# Side-chain swaps in a nanobody against a dodecin domain-containing protein

How does a binder grip a surface where charged and oily side chains lie side by side? Burying the oily ones is favorable, but charges and backbone groups stripped of water need new partners. A nanobody meets this problem on a dodecin domain-containing protein, at a site spanning a helix and the neighboring strands. All structures and outcomes here are computed rather than measured.

Target sequence: MTVARVTEITSSSTVSFEDAIKKGIARADETLDQVRGAWVQEQKVVVDSGQITEYRVNLKITFVLKDGESSRVA

Starting nanobody: EVQLLESGGGLVQPGGSLRLSCAASGRTFSLQSMGWFRQAPGKGREFVATINFLFGKTYYGDSVKGRFTISRDNSKNTAYLQMNSLRAEDTAVYYCAASEEIILGEGLEGLYNYWGQGTQVTVSS

In silico complex, binder last:
Amino acid sequence: MTVARVTEITSSSTVSFEDAIKKGIARADETLDQVRGAWVQEQKVVVDSGQITEYRVNLKITFVLKDGESSRVA
Amino acid sequence: EVQLLESGGGLVQPGGSLRLSCAASGRTFSLQSMGWFRQAPGKGREFVATINFLFGKTYYGDSVKGRFTISRDNSKNTAYLQMNSLRAEDTAVYYCAASEEIILGEGLEGLYNYWGQGTQVTVSS
Repeated sequence: MTVARVTEITSSSTVSFEDAIKKGIARADETLDQVRGAWVQEQKVVVDSGQITEYRVNLKITFVLKDGESSRVA
Repeated sequence: EVQLLESGGGLVQPGGSLRLSCAASGRTFSLQSMGWFRQAPGKGREFVATINFLFGKTYYGDSVKGRFTISRDNSKNTAYLQMNSLRAEDTAVYYCAASEEIILGEGLEGLYNYWGQGTQVTVSS
């Protein structure tokens, strides 16, 4: 049996939502073991003078805890 | 509101090949991943393979890695499972699954929102 946890992160890009999502997942992968999924919960833009200046995303990241190793984090 | 229909199952000799297809229909715009699970008689459902749509990355269960290949045809909302070097232990009902999440590793059953009815694969000499 595998126990999975969910954490929320935010990420942004000056280029696109896709880039923001990719960067968010990459950062999660650097800090969490066994990332298994990402749900794009929210997409927002920042606008200045009629132009999009920032693409922001909120992600829910699903990752797996190893047996007996990280159960105390919860 | 997403329906998945598997096809391509059947009887095959050990060492043979089969290609499974899974066609998605309905409100498919929300899908971010598709994959395959299998269930042998008396056993739990086992992860086989998945592909996410964002990166095009594929992930495989250890028992099938190197022998099975998952792919996707975006124009038809269809995922394929090419199964080579089949063994008796590959005998199972194969289920297509689809997710609104970007799957990034071995697929957990709970991450998949939609499931097909299954297609039987039997590997027997």

Numbering is sequential along each chain, not by an antibody scheme. Initially, the binder's CDR2 loop rests Leu54 and Phe55 on the target's helix, while its CDR3 loop forms backbone hydrogen bonds from Ile102 and Leu104 to the target's Ala38 and Arg36. Every swap is in the binder, and each variant is compared with its parent, the best design so far.

1. Suppose the binder has valine in place of Leu54 and arginine in place of Ile103. What happens to binding? It is predicted to weaken sharply. Leu54 lies against the target's Glu18, Ile21 and Lys22, while Ile103 grazes Arg36 and Gly37. The variant has no reliable placement on the target. Shorter reach at 54 or a positive charge near the target's Arg36 could be responsible.

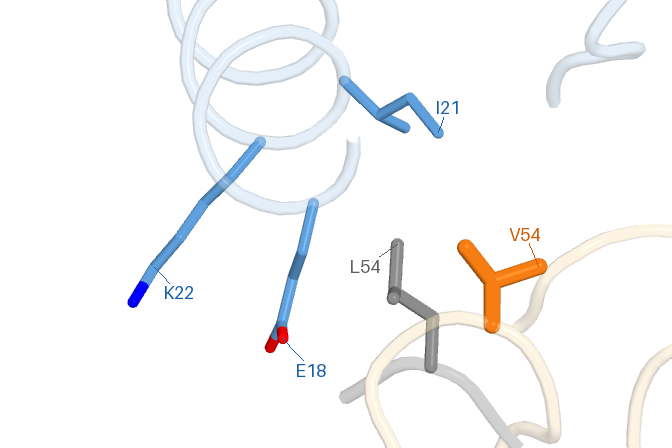
Valine in place of Leu54 by the target's Glu18, Ile21 and Lys22, with the old side chain gray, the new one orange and target residues blue. Dashes in these pictures mark polar contacts in a single prediction; the discussion ignores those that don't recur across predictions.

2. How do histidine in place of Leu54 and glutamate in place of Leu104 alter the interaction? It is greatly diminished in the prediction, with no dependable bound arrangement. Leu104 normally nestles against the target's Ile25, Val35, Arg36 and Gly37. Burying a charge there may be costly, though the more polar residue at 54 could also contribute.

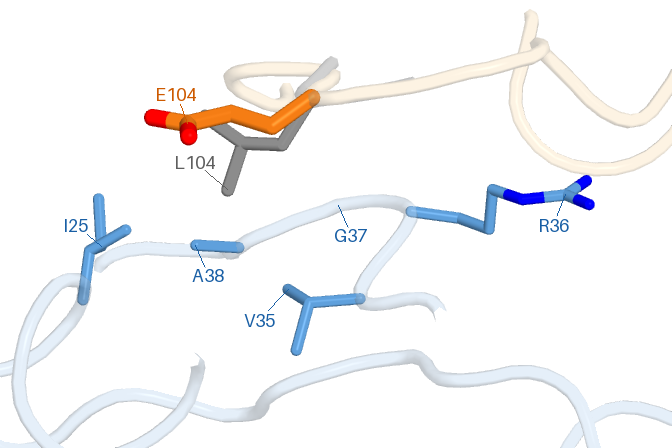
Glutamate in place of Leu104, laid onto the parent's pose, near the target's Ile25, Val35 and Arg36.

3. Would serine in place of Gly105 with isoleucine in place of Leu111 improve on the parent? No, a large setback is predicted, and the binding geometry becomes uncertain. Gly105 skims the target's Val35 and Arg36, and Leu111 leans on Arg36 and Thr62. Glycine may permit a bend that serine resists, but this pair cannot separate the swaps.

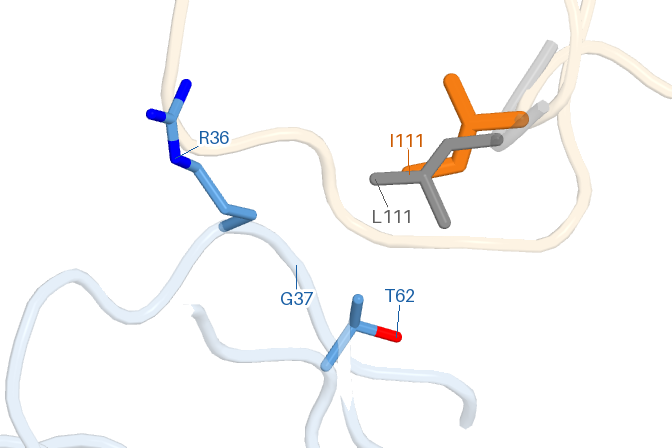
Isoleucine in place of Leu111 beside the target's Arg36, Gly37 and Thr62.

4. Suppose the binder takes lysine in place of Glu106 and methionine in place of Leu108. What follows? Probably little change in predicted binding, so the parent stays. Position 106 hydrogen-bonds to the target's Arg36 through its own backbone, which may explain why reversing its charge is tolerated. Methionine covers Arg36 much as leucine does.

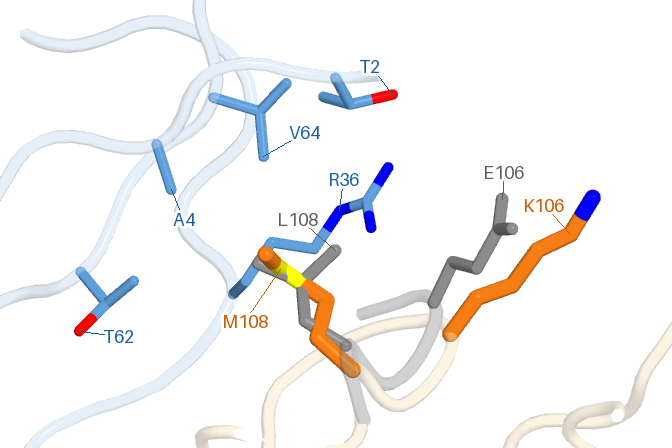
Lysine in place of Glu106 and methionine in place of Leu108, with the target's Arg36 and Thr62.

5. How does tyrosine in place of Ile103 affect the interaction? It is predicted to be far weaker, with no credible docking. Ile103 only brushes the target's Arg36 and Gly37, so lost contacts explain little. It does sit between two binder residues that pair with the target's backbone, and tyrosine may disturb that stretch.

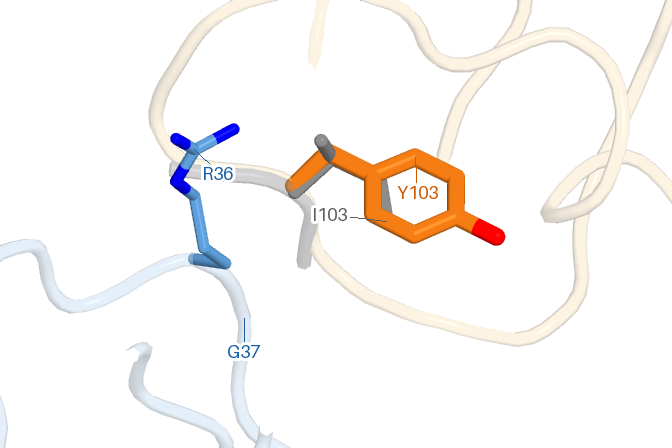
Tyrosine in place of Ile103 near the target's Arg36 and Gly37.

6. Would phenylalanine in place of both Leu54 and Leu108 make a better binder? Yes, an improvement is predicted, and this becomes the parent. Phe54 keeps leucine's helix partners, while Phe108 reaches beyond the target's Arg36 to Thr2 and Ala4. The binder's Glu101 gains a hydrogen bond to the target's Thr62, and Leu111 slips off Arg36. Either ring could help by burying more surface.

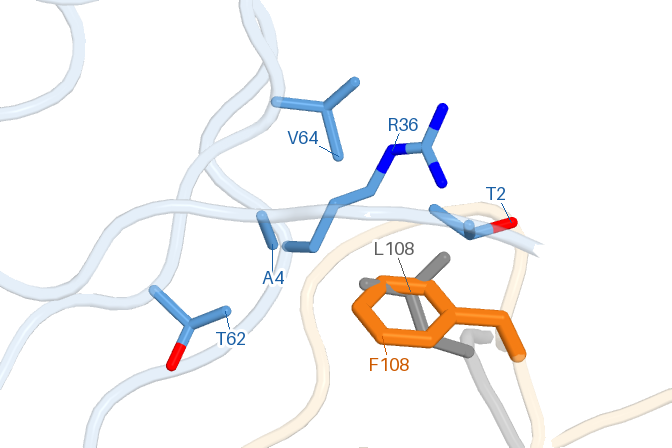
Phenylalanine in place of Leu108 by the target's Thr2, Ala4 and Arg36.

7. Suppose isoleucine in place of Leu111 is the only swap. What happens? Binding is expected to stay about the same, and the parent is kept. The side chain trades contact with the target's Thr62 for contact with Arg36. This tolerance points toward Ser105 as the trouble in variant 3, although the parent differs.

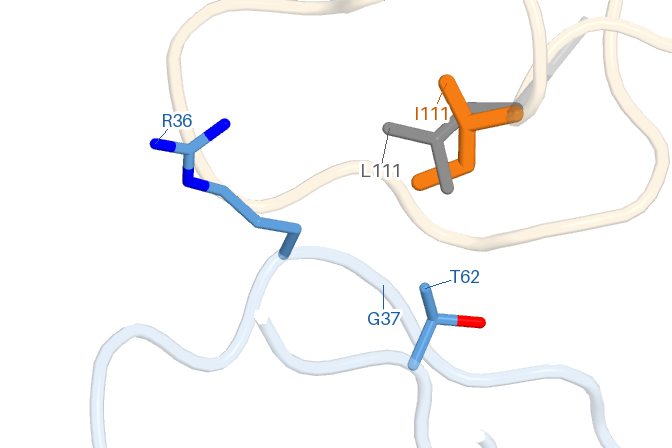
Isoleucine in place of Leu111 with the target's Arg36, Gly37 and Thr62.

8. How does glutamine in place of Leu111 change the interaction? It is diminished in the model. Glutamine gives up packing against the target's Thr62 and hydrogen-bonds to the backbone of Arg36. The binder's Glu101 and Leu104 also gain contacts, yet these additions apparently do not repay the loss of a nonpolar side chain.

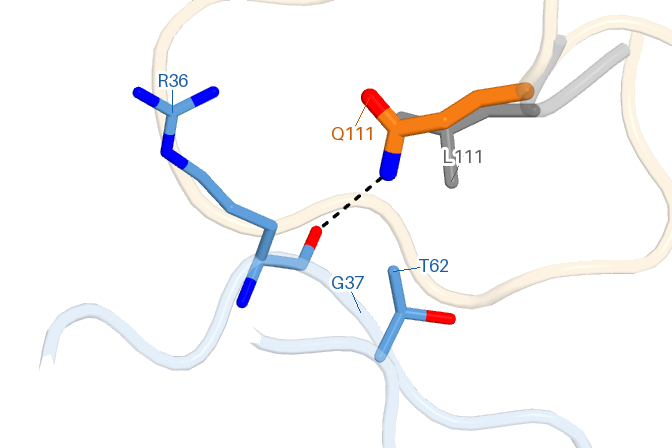
Glutamine in place of Leu111 near the target's Arg36 and Thr62.

9. Would arginine in place of Glu100 with proline in place of Gly105 be an advance? No, predicted binding falls steeply, and no convincing complex emerges. The original residues only graze the target, at Trp39 and Arg36 respectively. Proline may forbid a backbone shape that glycine allows, but the charge reversal remains a suspect too.

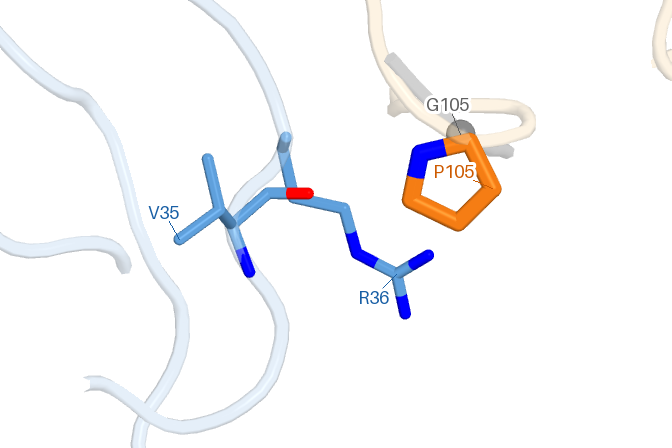
Proline in place of Gly105 beside the target's Val35 and Arg36.

10. Suppose the binder has proline in place of Glu106 and leucine in place of Phe108. How does it fare? Predicted binding improves, making this the parent. Pro106 keeps the backbone hydrogen bond to the target's Arg36 and adds packing against it, as do the binder's Leu104 and Leu111. Position 108 loses the target's Thr2 and Ala4, and Glu101 loses its bond to Thr62. Proline may steady the loop around the arginine, though its effect is not isolated.

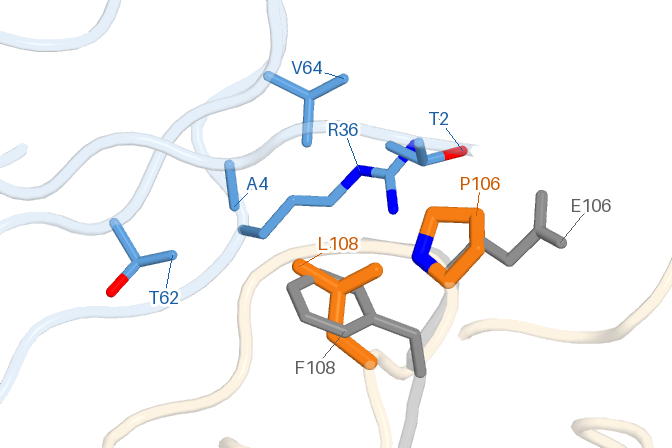
Proline in place of Glu106 and leucine in place of Phe108, with the target's Thr2, Ala4 and Arg36.

11. How do tyrosine in place of Phe54 and valine in place of Pro106 alter the interaction? It is predicted to weaken greatly. Tyr54 hydrogen-bonds to the backbone of the target's Glu18 but leaves Lys22. Val106 keeps its backbone bond, yet both it and Leu104 stop packing against the target's Arg36. Lost packing at either site may outweigh the new bond.

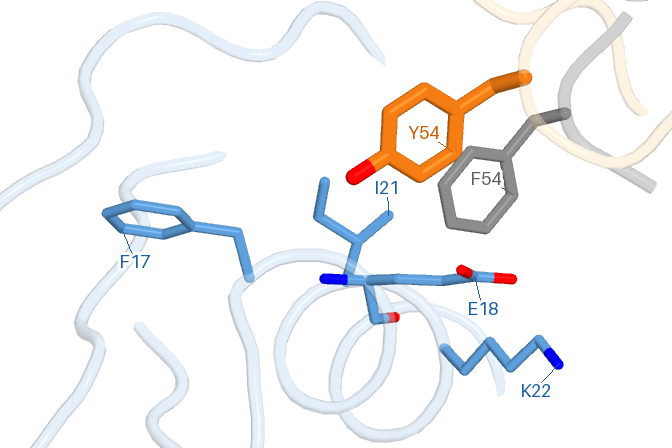
Tyrosine in place of Phe54 by the target's Glu18, Ile21 and Lys22.

12. Would valine in place of Leu108 beat the parent? No, the prediction is a setback. Leucine lies along the target's Arg36, whereas valine scarcely reaches it. Leucine, methionine and phenylalanine all make that contact, suggesting that length matters here.

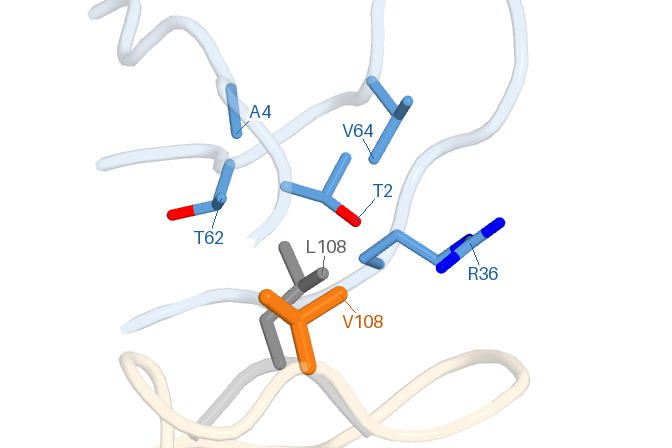
Valine in place of Leu108 near the target's Arg36.

13. Suppose the binder carries tryptophan in place of Ile103. What happens to binding? It is expected to weaken drastically, with no trustworthy fit. Isoleucine's light touch on the target's Arg36 and Gly37 does not seem to signal spare room. As with tyrosine, a large ring may distort the loop.

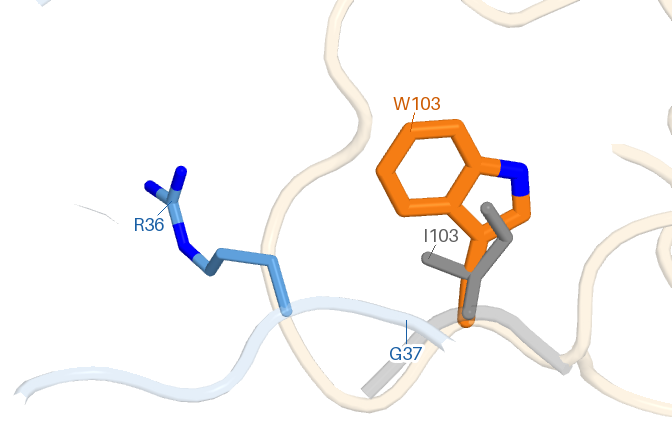
Tryptophan in place of Ile103 near the target's Arg36 and Gly37.

14. How does isoleucine in place of Phe55 affect the interaction? It is diminished in the prediction. Phe55 covers the target's Lys22 and Ile25, while isoleucine only brushes Lys22. The binder's Glu101 also loses contact with the target's Ala38. Being nonpolar seems insufficient without the ring's reach.

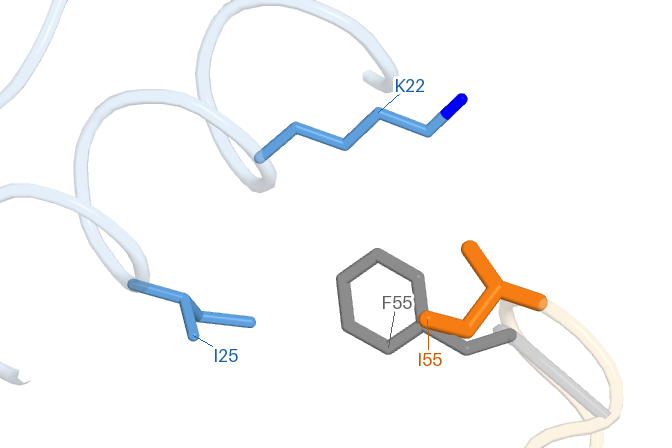
Isoleucine in place of Phe55 by the target's Lys22 and Ile25.

15. Would tryptophan in place of Phe54 with serine in place of Gly105 improve matters? No, a large loss is predicted, and the binder's position is unresolved. Tryptophan may crowd the target's Glu18, Ile21 and Lys22, where phenylalanine fits. However, Ser105 is already under suspicion, so tryptophan cannot be judged separately.

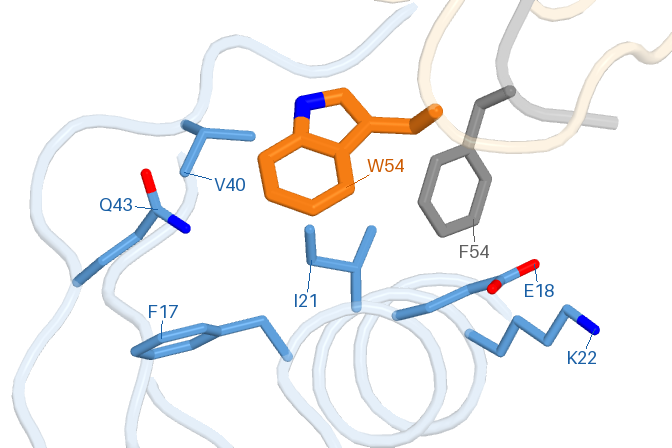
Tryptophan in place of Phe54 among the target's Phe17, Glu18, Ile21 and Lys22.

16. Suppose the binder takes threonine in place of Phe55 and arginine in place of Ile102. What results? Predicted binding is far weaker, with no reliable pose. Threonine removes the ring covering the target's Lys22 and Ile25. Arginine brings a long, charged side chain to where the binder's backbone pairs with the target's Ala38. Either could be damaging.

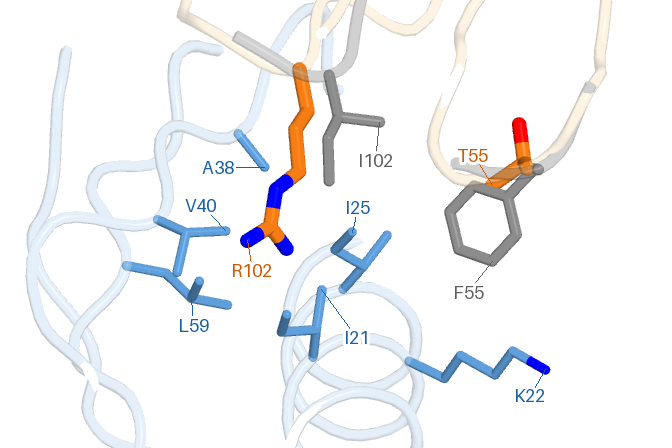
Threonine in place of Phe55 and arginine in place of Ile102, laid onto the parent's pose, with the target's Lys22, Ile25 and Ala38.

17. How does proline in place of Ile103 alter the interaction? It is severely diminished in the model, which finds no dependable placement. The slight contacts with the target's Arg36 and Gly37 again explain little. Since proline and large side chains both fare badly, isoleucine's role may be to hold this stretch in an extended, strand-like shape.

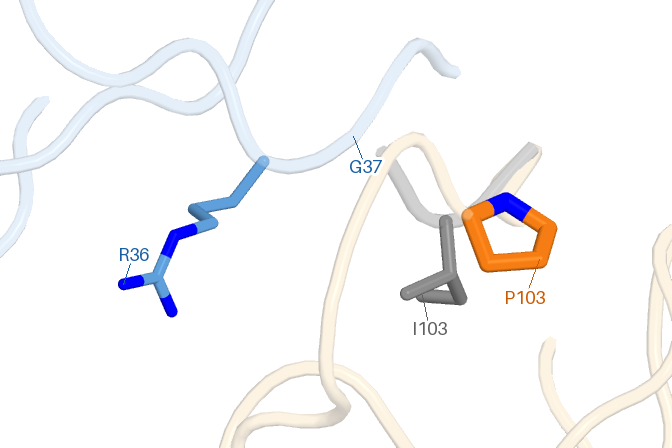
Proline in place of Ile103 near the target's Arg36 and Gly37.

18. Would glutamate in place of Leu108 with glutamine in place of Leu111 outdo the parent? No, a major setback is predicted. Glu108 forms a salt bridge with the target's Arg36, Gln111 hydrogen-bonds to that residue's backbone, and the binder's Glu100 and Glu101 gain contacts. Both leucines' packing is lost, however, and polar bonds may not repay the cost of shedding water. Gln111 is unfavorable alone, so glutamate's share is uncertain.

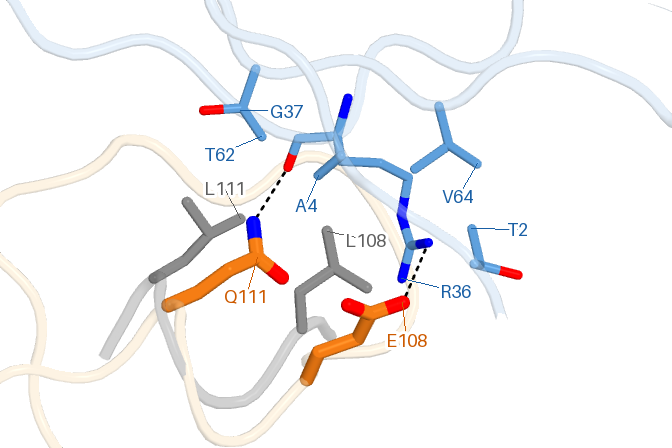
Glutamate in place of Leu108 and glutamine in place of Leu111, with the target's Arg36 and Thr62.

19. Suppose the binder has tryptophan in place of Glu101. What happens to binding? It is predicted to improve, and the swap is kept. Glutamate rests on the target's Ala38 and Trp39, while tryptophan holds both and adds Gly37, Lys60, Ile61 and Thr62. Its broad ring probably buries more of the strands' face without burying a charge.

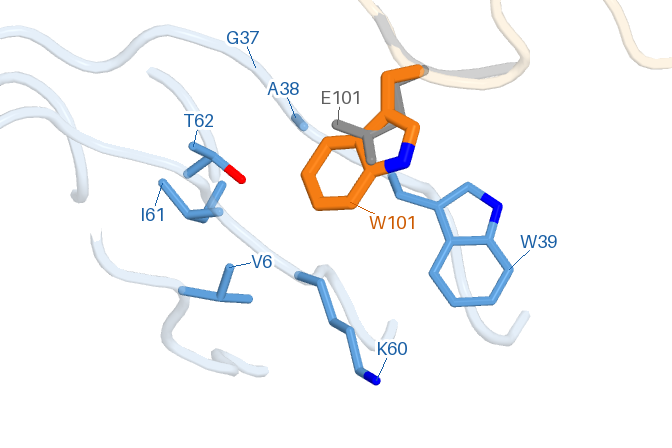
Tryptophan in place of Glu101 with the target's Gly37, Ala38, Trp39, Lys60, Ile61 and Thr62.

The best design overall is variant 19, which carries Phe54, Trp101 and Pro106. It is predicted to bind far better than the starting nanobody, though its modelled interface is only moderately certain.

Final nanobody: EVQLLESGGGLVQPGGSLRLSCAASGRTFSLQSMGWFRQAPGKGREFVATINFFFGKTYYGDSVKGRFTISRDNSKNTAYLQMNSLRAEDTAVYYCAASEWIILGPGLEGLYNYWGQGTQVTVSS

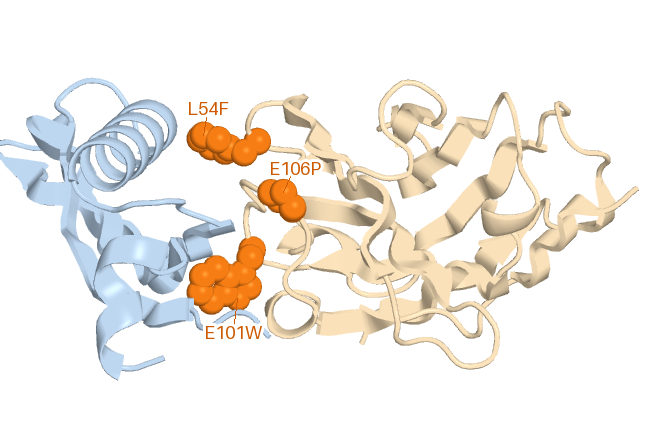
The whole final complex, with the target pale blue, the binder pale orange and side chains that differ from the start as orange spheres.

What does this target want from a binder? The predictions favor broad nonpolar cover around an intact backbone pairing. On the target's helix, that means phenylalanine at binder positions 54 and 55. Along the strands, it means tryptophan at 101, with Ile102 and Leu104 hydrogen-bonded to the target's backbone. The target's Arg36 is best surrounded by nonpolar side chains: Leu104, Pro106, a residue with leucine's reach at 108, and leucine or isoleucine at 111.

The predictions also favor keeping Ile103 despite its slight contact, and probably Gly105, which is only ever changed alongside another residue. They argue against smaller side chains at 55 and 108, and against trading nonpolar packing for a hydrogen bond or salt bridge.